Designing a nanobody against a NIPSNAP family protein

The target is a NIPSNAP family containing protein from an Acidimicrobiia bacterium: MTAQLRIYDIEEGKLEEFARLVSDHVIPPRLQYGFEIVGTWTIPANNQYCWIVSYEGPLSWEEAVERYYNSPERRNIAFDPDKYITKADLRQLEPI

The starting nanobody, numbered sequentially along its chain, is: EVQLVESGGGLVQAGGSLRLSCVASGITGGLMYMAWYRQPPGNERDWVATIFSTSTVYADSVKGRFTVSRDNAKNTLYLQMNSLEPEDTATYYCWDLEIAIWGQGTLVTVSS

Modelled complex:
């Protein structure tokens, strides 16, 4: 299992809207391309959105994300993350 | 704040070289999956090259003349452009694949 932790700082006042947009528009294409969502969280005190995405399919992580990032479903997501995300921290996770 | 800032554009004669930079800020970690696009005057954006963790893929029109590299310590993506032709005249943009943001662009003009 390979997983990535994603922590985003969100524009003030937009955290709940961003969480809804991710749930509605970002998660379904991730699932379609064989990813699993380990969880999604907000950290309201910091105005942060946090999620962990994992993959257990036959491809390597790099092959899986390349297919996903080049897919029509990813390119056609109908919101602009630049209007919401002010900082991003992306970490690969190793299993215990 | 998350942003991508391109620089290094300018006027150059055909056959010349330029090196473009794209500095990313507000993003830490990740695999630095990045791309270069260009928009010729009056046309749509065309893909130029994409860099992944272990590979780089180029459009046929630039293969052998352009080289992408990156410096992860500086969060900087580079485009080395050699043997420039007037057809390479465009505004060049970088794009981050992981969070889907664009830079502001830098203009390259190649004169004959």
């Amino acid at each position: 299992m390979t997983a990535q932790l994603r922590i985003y700082d969100i524009e003030e006042g937009k955290l709940e809207e961003f969480a809804r947009l991710v749930s509605d528009h970002v998660i379904p294409p991730r699932l379609q391309y064989g990813f699993e969502i380990v969880g999604t969280w907000t950290i309201p005190a910091n105005n942060q959105y946090c999620w962990i995405v994992s993959y257990e399919g036959p491809l390597s992580w790099e092959e899986a994300v390349e297919r996903y990032y080049n897919s029509p479903e990813r390119r056609n997501i109908a919101f602009d993350p630049d209007k919401y995300i002010t900082k991003a921290d992306l970490r690969q996770l190793e299993p215990i | 704040e998350v942003q991508l800032v391109e620089s290094g554009g300018g006027l150059v004669q055909a056959g010349g070289s330029l090196r473009l930079s794209c500095v990313a800020s507000g993003i830490t970690g990740g695999l630095m999956y990045m791309a270069w696009y260009r928009q010729p005057p009056g046309n749509e954006r065309d893909w130029v090259a994409t860099i992944f963790s272990t590979s780089t893929v180029y459009a046929d029109s630039v293969k052998g003349r352009f080289t992408v590299s990156r410096d992860n310590a500086k969060n900087t993506l580079y485009l080395q452009m050699n043997s420039l032709e007037p057809e390479d005249t465009a505004t060049y943009y970088c794009w981050d694949l992981e969070i889907a943001i664009w830079g502001q662009g830098t203009l390259v003009t190649v004169s004959s």

None of these binders has been made or tested, so every structure and binding effect is a prediction.

1. On the matter of Y33F, F52H and A100G together, predicted binding suffers badly against the starting design, our first incumbent. The binder's Tyr33 in CDR1 rests on target Val65 and Tyr69, its Phe52 in CDR2 rests on target Glu66, and its Ala100 in CDR3 hardly reaches the surface. The variant has no reliable docked structure, so we cannot tell whether the missing hydroxyl, the more polar ring or the more flexible loop matters.

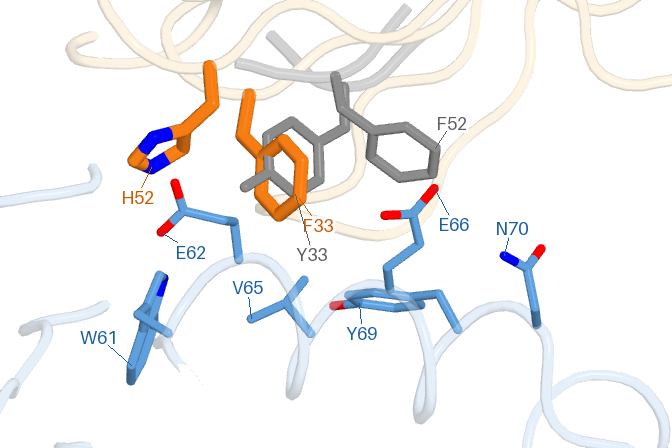
Y33F and F52H near target Val65, Glu66 and Tyr69, with old side chains gray, new ones orange and target residues blue. Each close-up shows one of several predicted models, with close polar atoms joined by dashes; only those that persist from model to model count as bonds in the text.

2. We evaluate G26Q, G30I and L97W, and the computed call is unfavorable. In CDR1, Gln26 and Ile30 keep their backbone hydrogen bonds to target Ala88 and Leu90. In CDR3, Trp97 lies against target Glu66 and Tyr69 but lacks the backbone bond that leucine makes to target Arg74. The binder's Tyr33 and Glu98 also leave target Tyr69. The bulky indole may displace them, though this variant cannot isolate it.

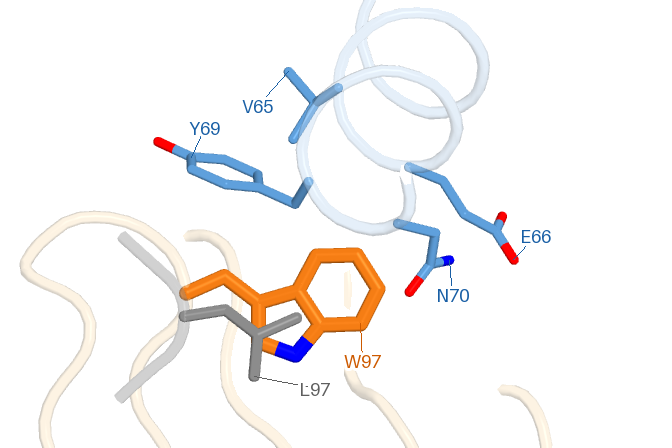
L97W beside target Glu66 and Tyr69.

3. The G30D, S55K and E98V variant is predicted to bind more avidly than the incumbent. Asp30 keeps the backbone bond to target Leu90 and adds a hydrogen bond to the backbone of target Gln92. In CDR2, Lys55 reaches acidic helix residues that serine scarcely approaches, lying against target Glu62 and forming a salt bridge with Glu66. In CDR3, Val98 gives up glutamate's contacts with target Gln4, Arg6, Tyr69 and Leu90, keeping only the backbone bond to Arg74. Added polar pairing and no longer burying a carboxylate could both help. All three swaps carry forward as the new incumbent.

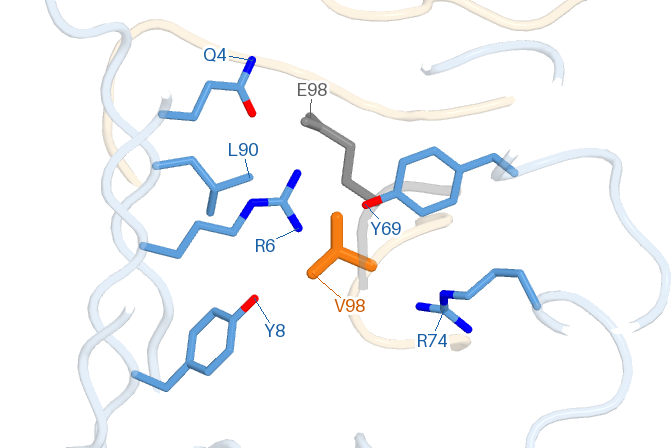
E98V among target Gln4, Arg6, Tyr69, Arg74 and Leu90.

4. With L31M, T54G and I99L, predicted binding suffers heavily. The binder's Leu31 nestles among target Gln4, Leu90, Arg91 and Gln92, and its Thr54 hydrogen-bonds to target Glu62; neither replacement holds a lasting contact. Leu99 moves toward target Tyr8 and Ala88, abandoning isoleucine's packing on Asp82 and Ile85 and its backbone bond to Asp82. All three loops change, so no single culprit emerges.

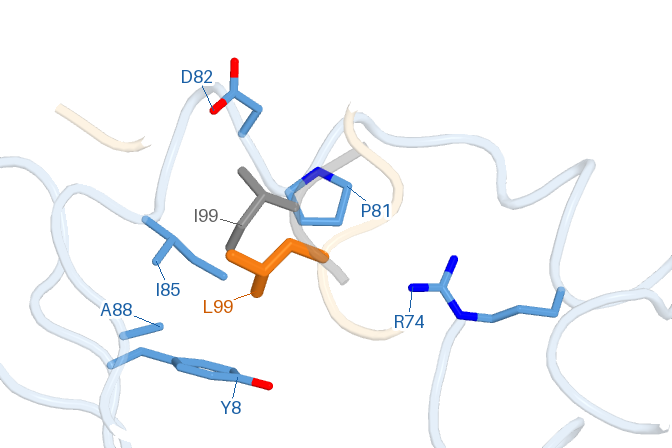
I99L among target Tyr8, Asp82, Ile85 and Ala88.

5. We evaluate L31G alone, and the computed call is neutral. Glycine gives up leucine's packing but makes a backbone hydrogen bond with target Leu90, while the binder's Val98 settles against target Arg6, Tyr69 and Leu90. These gains seem to offset the loss: a side chain can make many contacts and still be dispensable. The incumbent keeps Leu31.

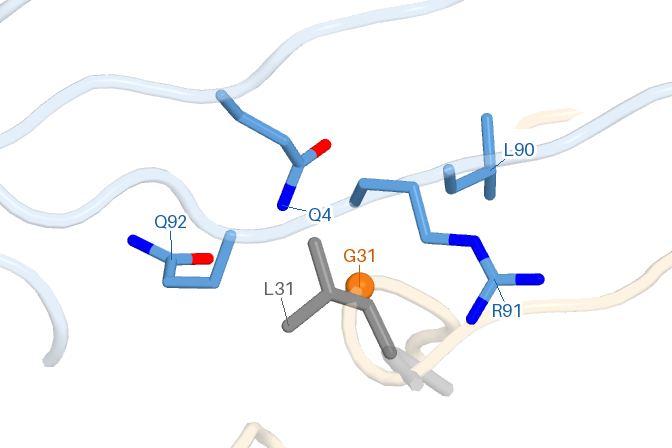
L31G beside target Gln4, Leu90, Arg91 and Gln92.

6. The I27V, T28R and T54D variant is expected to bind far less avidly, and no dependable complex emerges. The binder's Ile27 only grazes the target, but its Thr28 pairs backbone to backbone with target Ala88 and Leu90 and hydrogen-bonds to Asp89. Arginine may fit poorly there, while aspartate at 54 would face the like charge of target Glu62, threonine's former partner. Either could contribute.

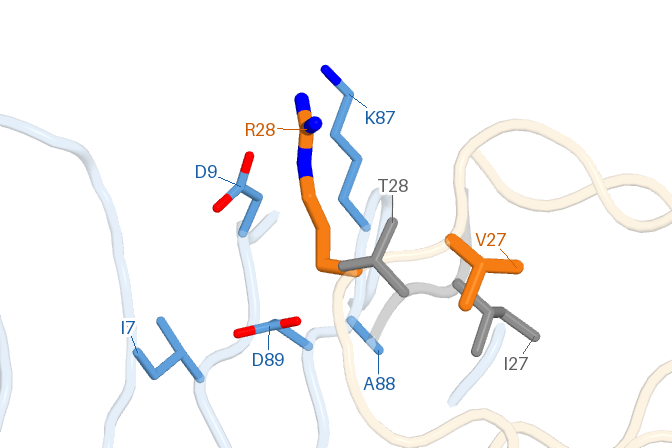
T28R and I27V, laid onto the incumbent's pose, near target Lys87, Ala88 and Asp89.

7. As for F52L, predicted binding suffers. The binder's phenylalanine covers target Val65 and Glu66, whereas leucine contacts Glu62 instead. Across the interface, the binder's Ile99 loses its hold on target Asp82. A broad, flat ring probably seats the nanobody on this helix better than a branched side chain does.

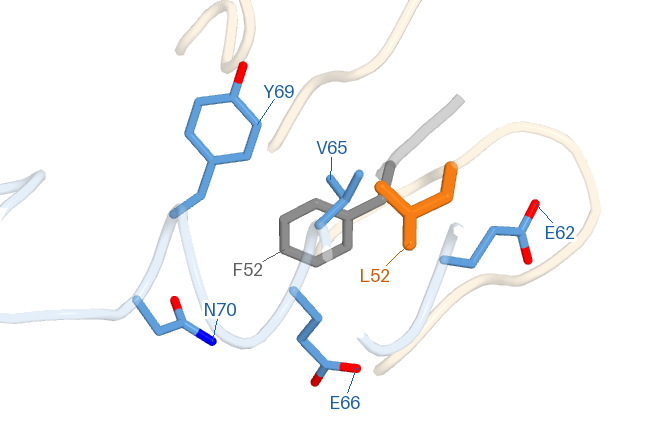
F52L against target Glu62, Val65 and Glu66.

8. We evaluate I101R, and the computed call is strongly unfavorable. Ile101, in CDR3, only brushes target Asp82, so you might expect arginine to add a salt bridge. Instead, the variant finds no convincing placement. The contacts do not explain this; perhaps isoleucine supports the loop's own shape.

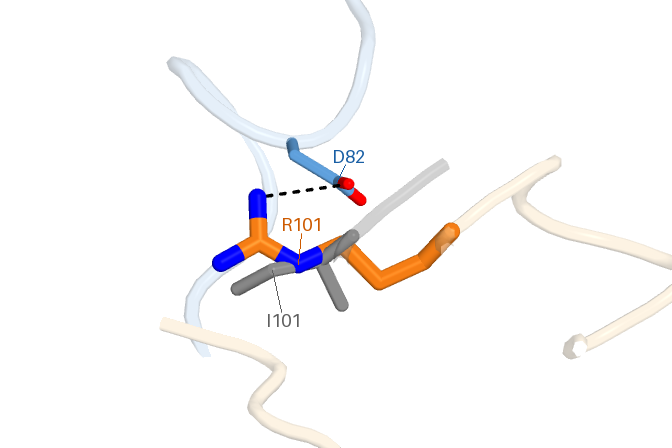
I101R next to target Asp82.

9. The G29L, Y33Q and L97E variant is predicted to bind much less avidly, with no trustworthy structure to inspect. In the incumbent, Gly29 bonds through its backbone to target Asp89, Tyr33 hydrogen-bonds to target Gln4 and packs against Val65, Tyr69 and Leu90, and Leu97 also leans on target Tyr69. The swaps add bulk beside the target's strand and make two packing residues polar, and we cannot separate those effects.

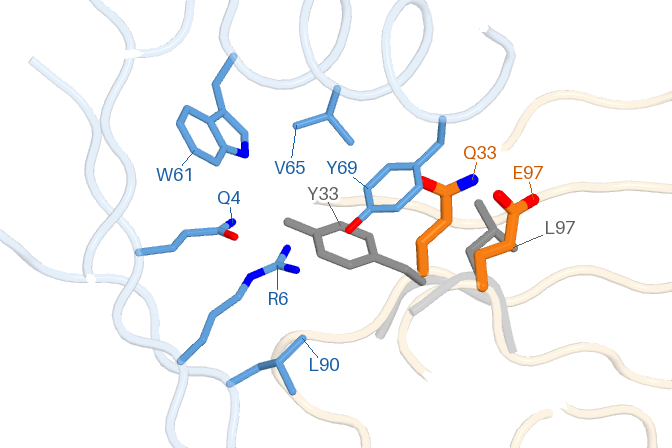
Y33Q and L97E, laid onto the incumbent's pose, near target Gln4, Val65, Tyr69 and Leu90.

10. On the matter of Y33D, predicted binding suffers. Aspartate hydrogen-bonds to target Trp61 but replaces none of tyrosine's packing. The binder's residues 97 and 98 lose their backbone bonds to target Arg74, and its Lys55 loses the salt bridge. Aspartate is probably too short to span the space between the target's helix and sheet.

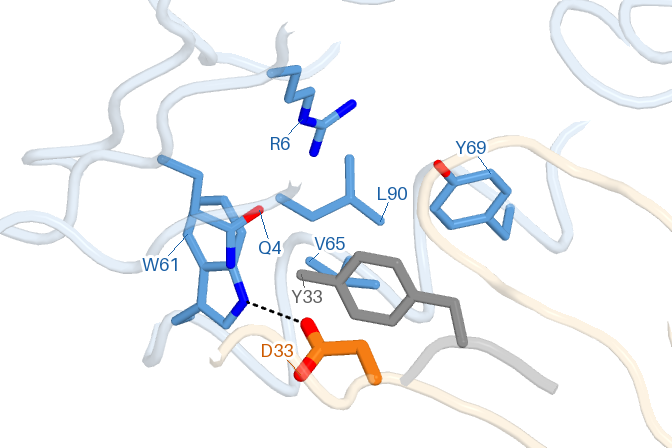
Y33D among target Gln4, Trp61, Val65, Tyr69 and Leu90.

11. We evaluate L97Y, and the computed call is favorable. Like leucine, tyrosine packs against target Tyr69 and keeps the backbone bond to Arg74, although the binder's Ile99 loses its backbone bond to target Asp82. No new partner explains the gain. Ring against ring may simply fit better, provided the ring is not too large, as the earlier tryptophan may have been. Tyr97 carries forward into the new incumbent.

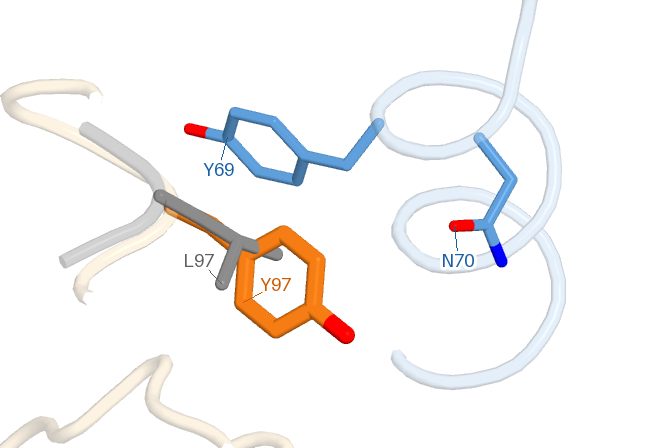
L97Y beside target Tyr69 and Asn70.

12. The Y33Q variant is expected to bind less avidly than this incumbent. The binder's Tyr33 now hydrogen-bonds to target Gln4 and Trp61 and packs against Val65 and Leu90. Glutamine only rests on target Tyr69, which apparently cannot repay the loss of both the ring and its polar partners.

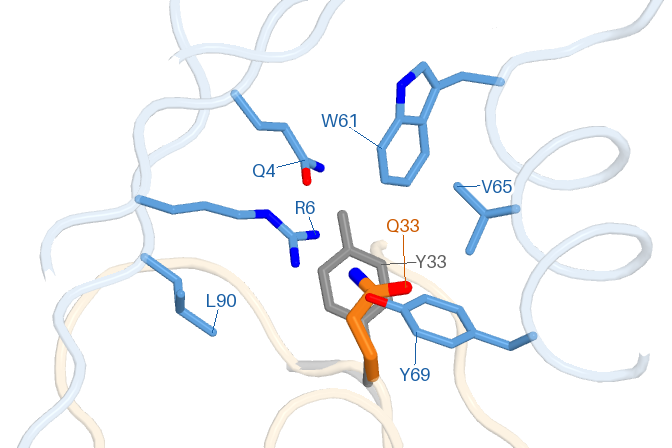
Y33Q among target Gln4, Trp61, Val65, Tyr69 and Leu90.

13. With Y33E, predicted binding is essentially unaffected. Glutamate also gives up tyrosine's contacts, but it forms a salt bridge with target Arg6 and both packs against and hydrogen-bonds to target Tyr69. Glutamine lacks the charge and aspartate the reach, which may be why only glutamate compensates. The incumbent keeps Tyr33.

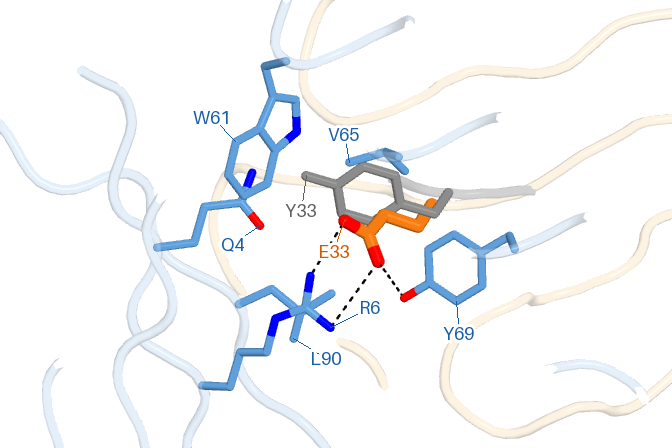
Y33E near target Arg6, Trp61 and Tyr69.

14. We evaluate G26M, F52R and A100V, and the computed call is strongly unfavorable. Met26 keeps the backbone bond to target Ala88 and adds packing on Lys87, while Val100 stays peripheral. Arg52 gains a salt bridge with target Glu66 but loses phenylalanine's cover of Val65 and Tyr69, and the binder's Tyr33 loses both hydrogen bonds. That fits a preference for phenylalanine at 52, though the other swaps may contribute.

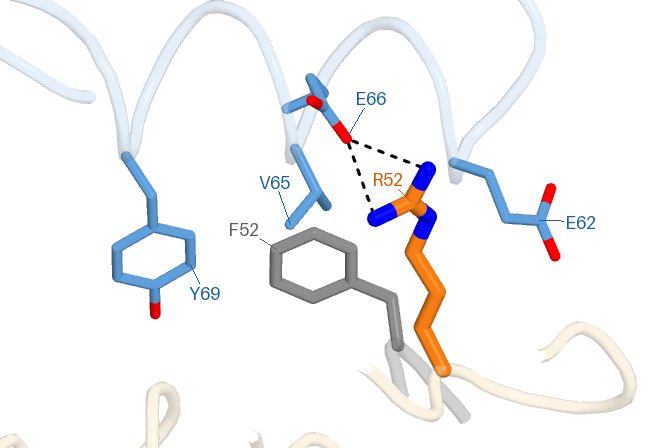
F52R against target Glu62, Val65, Glu66 and Tyr69.

15. The Y33V, S53Y and K55Y variant is predicted to bind far less avidly. Both new CDR2 tyrosines lie against target Glu62, where only Lys55 did before, and Tyr55 hydrogen-bonds to target Glu66. But Val33 contacts only target Tyr69, and the binder's Gly29 loses its bond to target Asp89. The added CDR2 contacts seem unable to offset losing Tyr33's interactions and a positive charge.

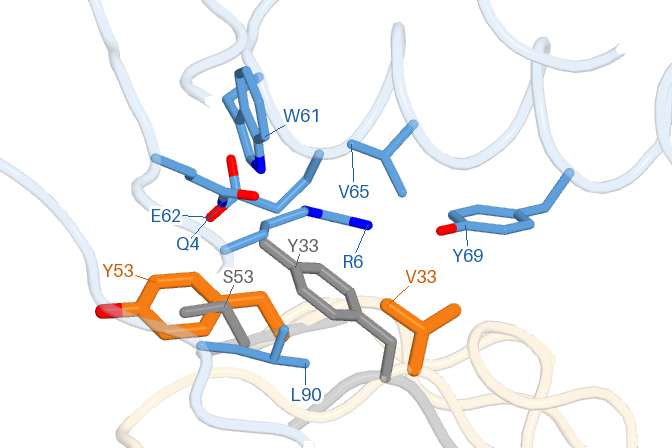
Y33V and S53Y near target Trp61, Glu62, Val65 and Tyr69.

16. As for G29V, D30L and V98I, predicted binding suffers severely, and the variant has no credible binding mode. The binder's Gly29 and Asp30 hydrogen-bond along the target's strand, and its Val98 sits against target Tyr8. Valine could restrict the backbone at 29, leucine cannot make aspartate's side-chain bond, and isoleucine might crowd position 98. None is isolated here.

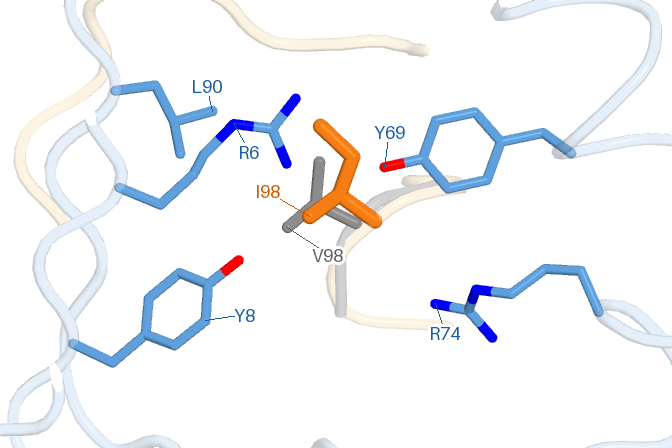
V98I, laid onto the incumbent's pose, near target Arg6, Tyr8 and Arg74.

17. We evaluate T28K, and the computed call is strongly unfavorable. Lysine might seem a natural partner for target Asp89, yet this swap alone leaves no well-defined complex. Threonine is compact, favors strand conformations and hydrogen-bonds to that aspartate. Together with the earlier arginine variant, this suggests that long, positive side chains disrupt the pairing with target Ala88 and Leu90.

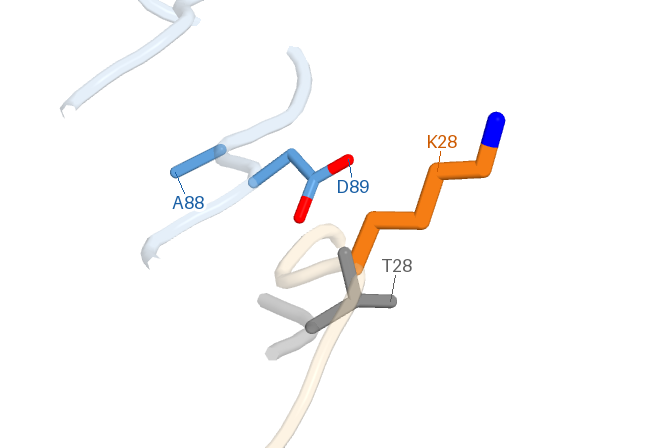
T28K beside target Ala88 and Asp89.

18. The D30I variant is expected to bind less avidly. The binder's aspartate bonds to the backbones of target Leu90 and Gln92 and lies against Arg91, whereas isoleucine merely skims Leu90. The neighboring Leu31 also loses contact with target Gln92. A small polar residue probably fastens this end of the loop better than a hydrophobic one.

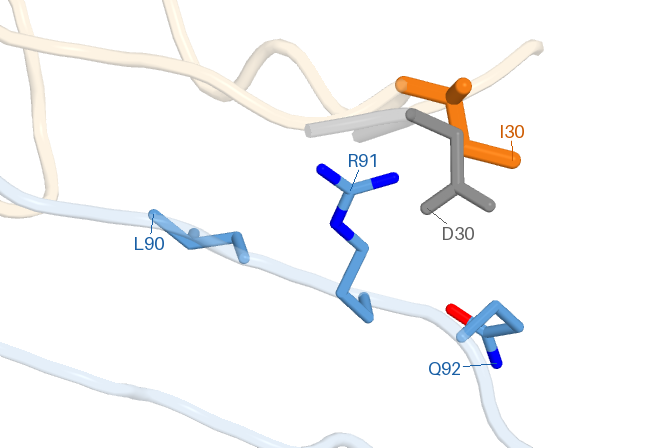
D30I beside target Leu90, Arg91 and Gln92.

19. On the matter of G26R, L31N and T54N, predicted binding is about unchanged. Arg26 keeps the bond to target Ala88 and adds a salt bridge with Asp82 and hydrogen bonds to the backbones of Ile85 and Thr86. Asn31 trades some packing for a hydrogen bond to target Gln92, and position 54 stays marginal. The binder's Glu1 loses its backbone bond to target Thr86. Gains and losses may cancel, and the incumbent stays.

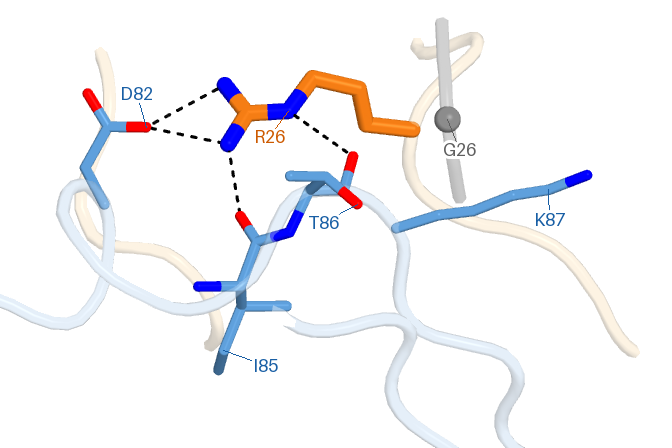
G26R near target Asp82, Ile85, Thr86 and Lys87.

The best design overall carries G30D, S55K, L97Y and E98V. It is predicted to bind far better than the starting nanobody, with a confidently modelled interface: EVQLVESGGGLVQAGGSLRLSCVASGITGDLMYMAWYRQPPGNERDWVATIFSTKTVYADSVKGRFTVSRDNAKNTLYLQMNSLEPEDTATYYCWDYVIAIWGQGTLVTVSS

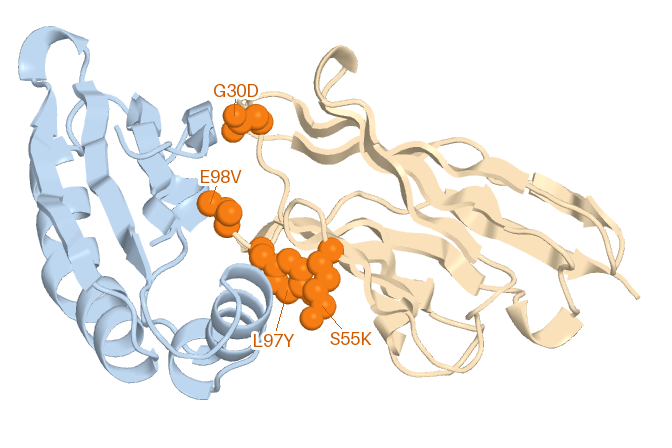
The whole final complex, with the target pale blue, the binder pale orange and the side chains that differ from the start as orange spheres.

So what does this target want? The predictions favor a CDR1 that pairs with the target's strand from Ala88 to Gln92, with threonine at binder position 28 and aspartate at 30. Position 31 is more forgiving, and 26 accepts arginine, at least alongside other swaps. Against the helix bearing target Val65 and Tyr69, they favor rings: phenylalanine at binder position 52, tyrosine at 97, and tyrosine at 33, where glutamate reaching target Arg6 does about as well. Lysine at 55 and valine at 98 belong to the favored design, though neither is assessed alone.

The predictions argue against long positive side chains at binder positions 28 and 101, even with an aspartate nearby, and against isoleucine at 30, leucine at 52, and aspartate or glutamine at 33. Above all, they favor preserving the strand pairing and the fit against the helix over adding contacts at their expense.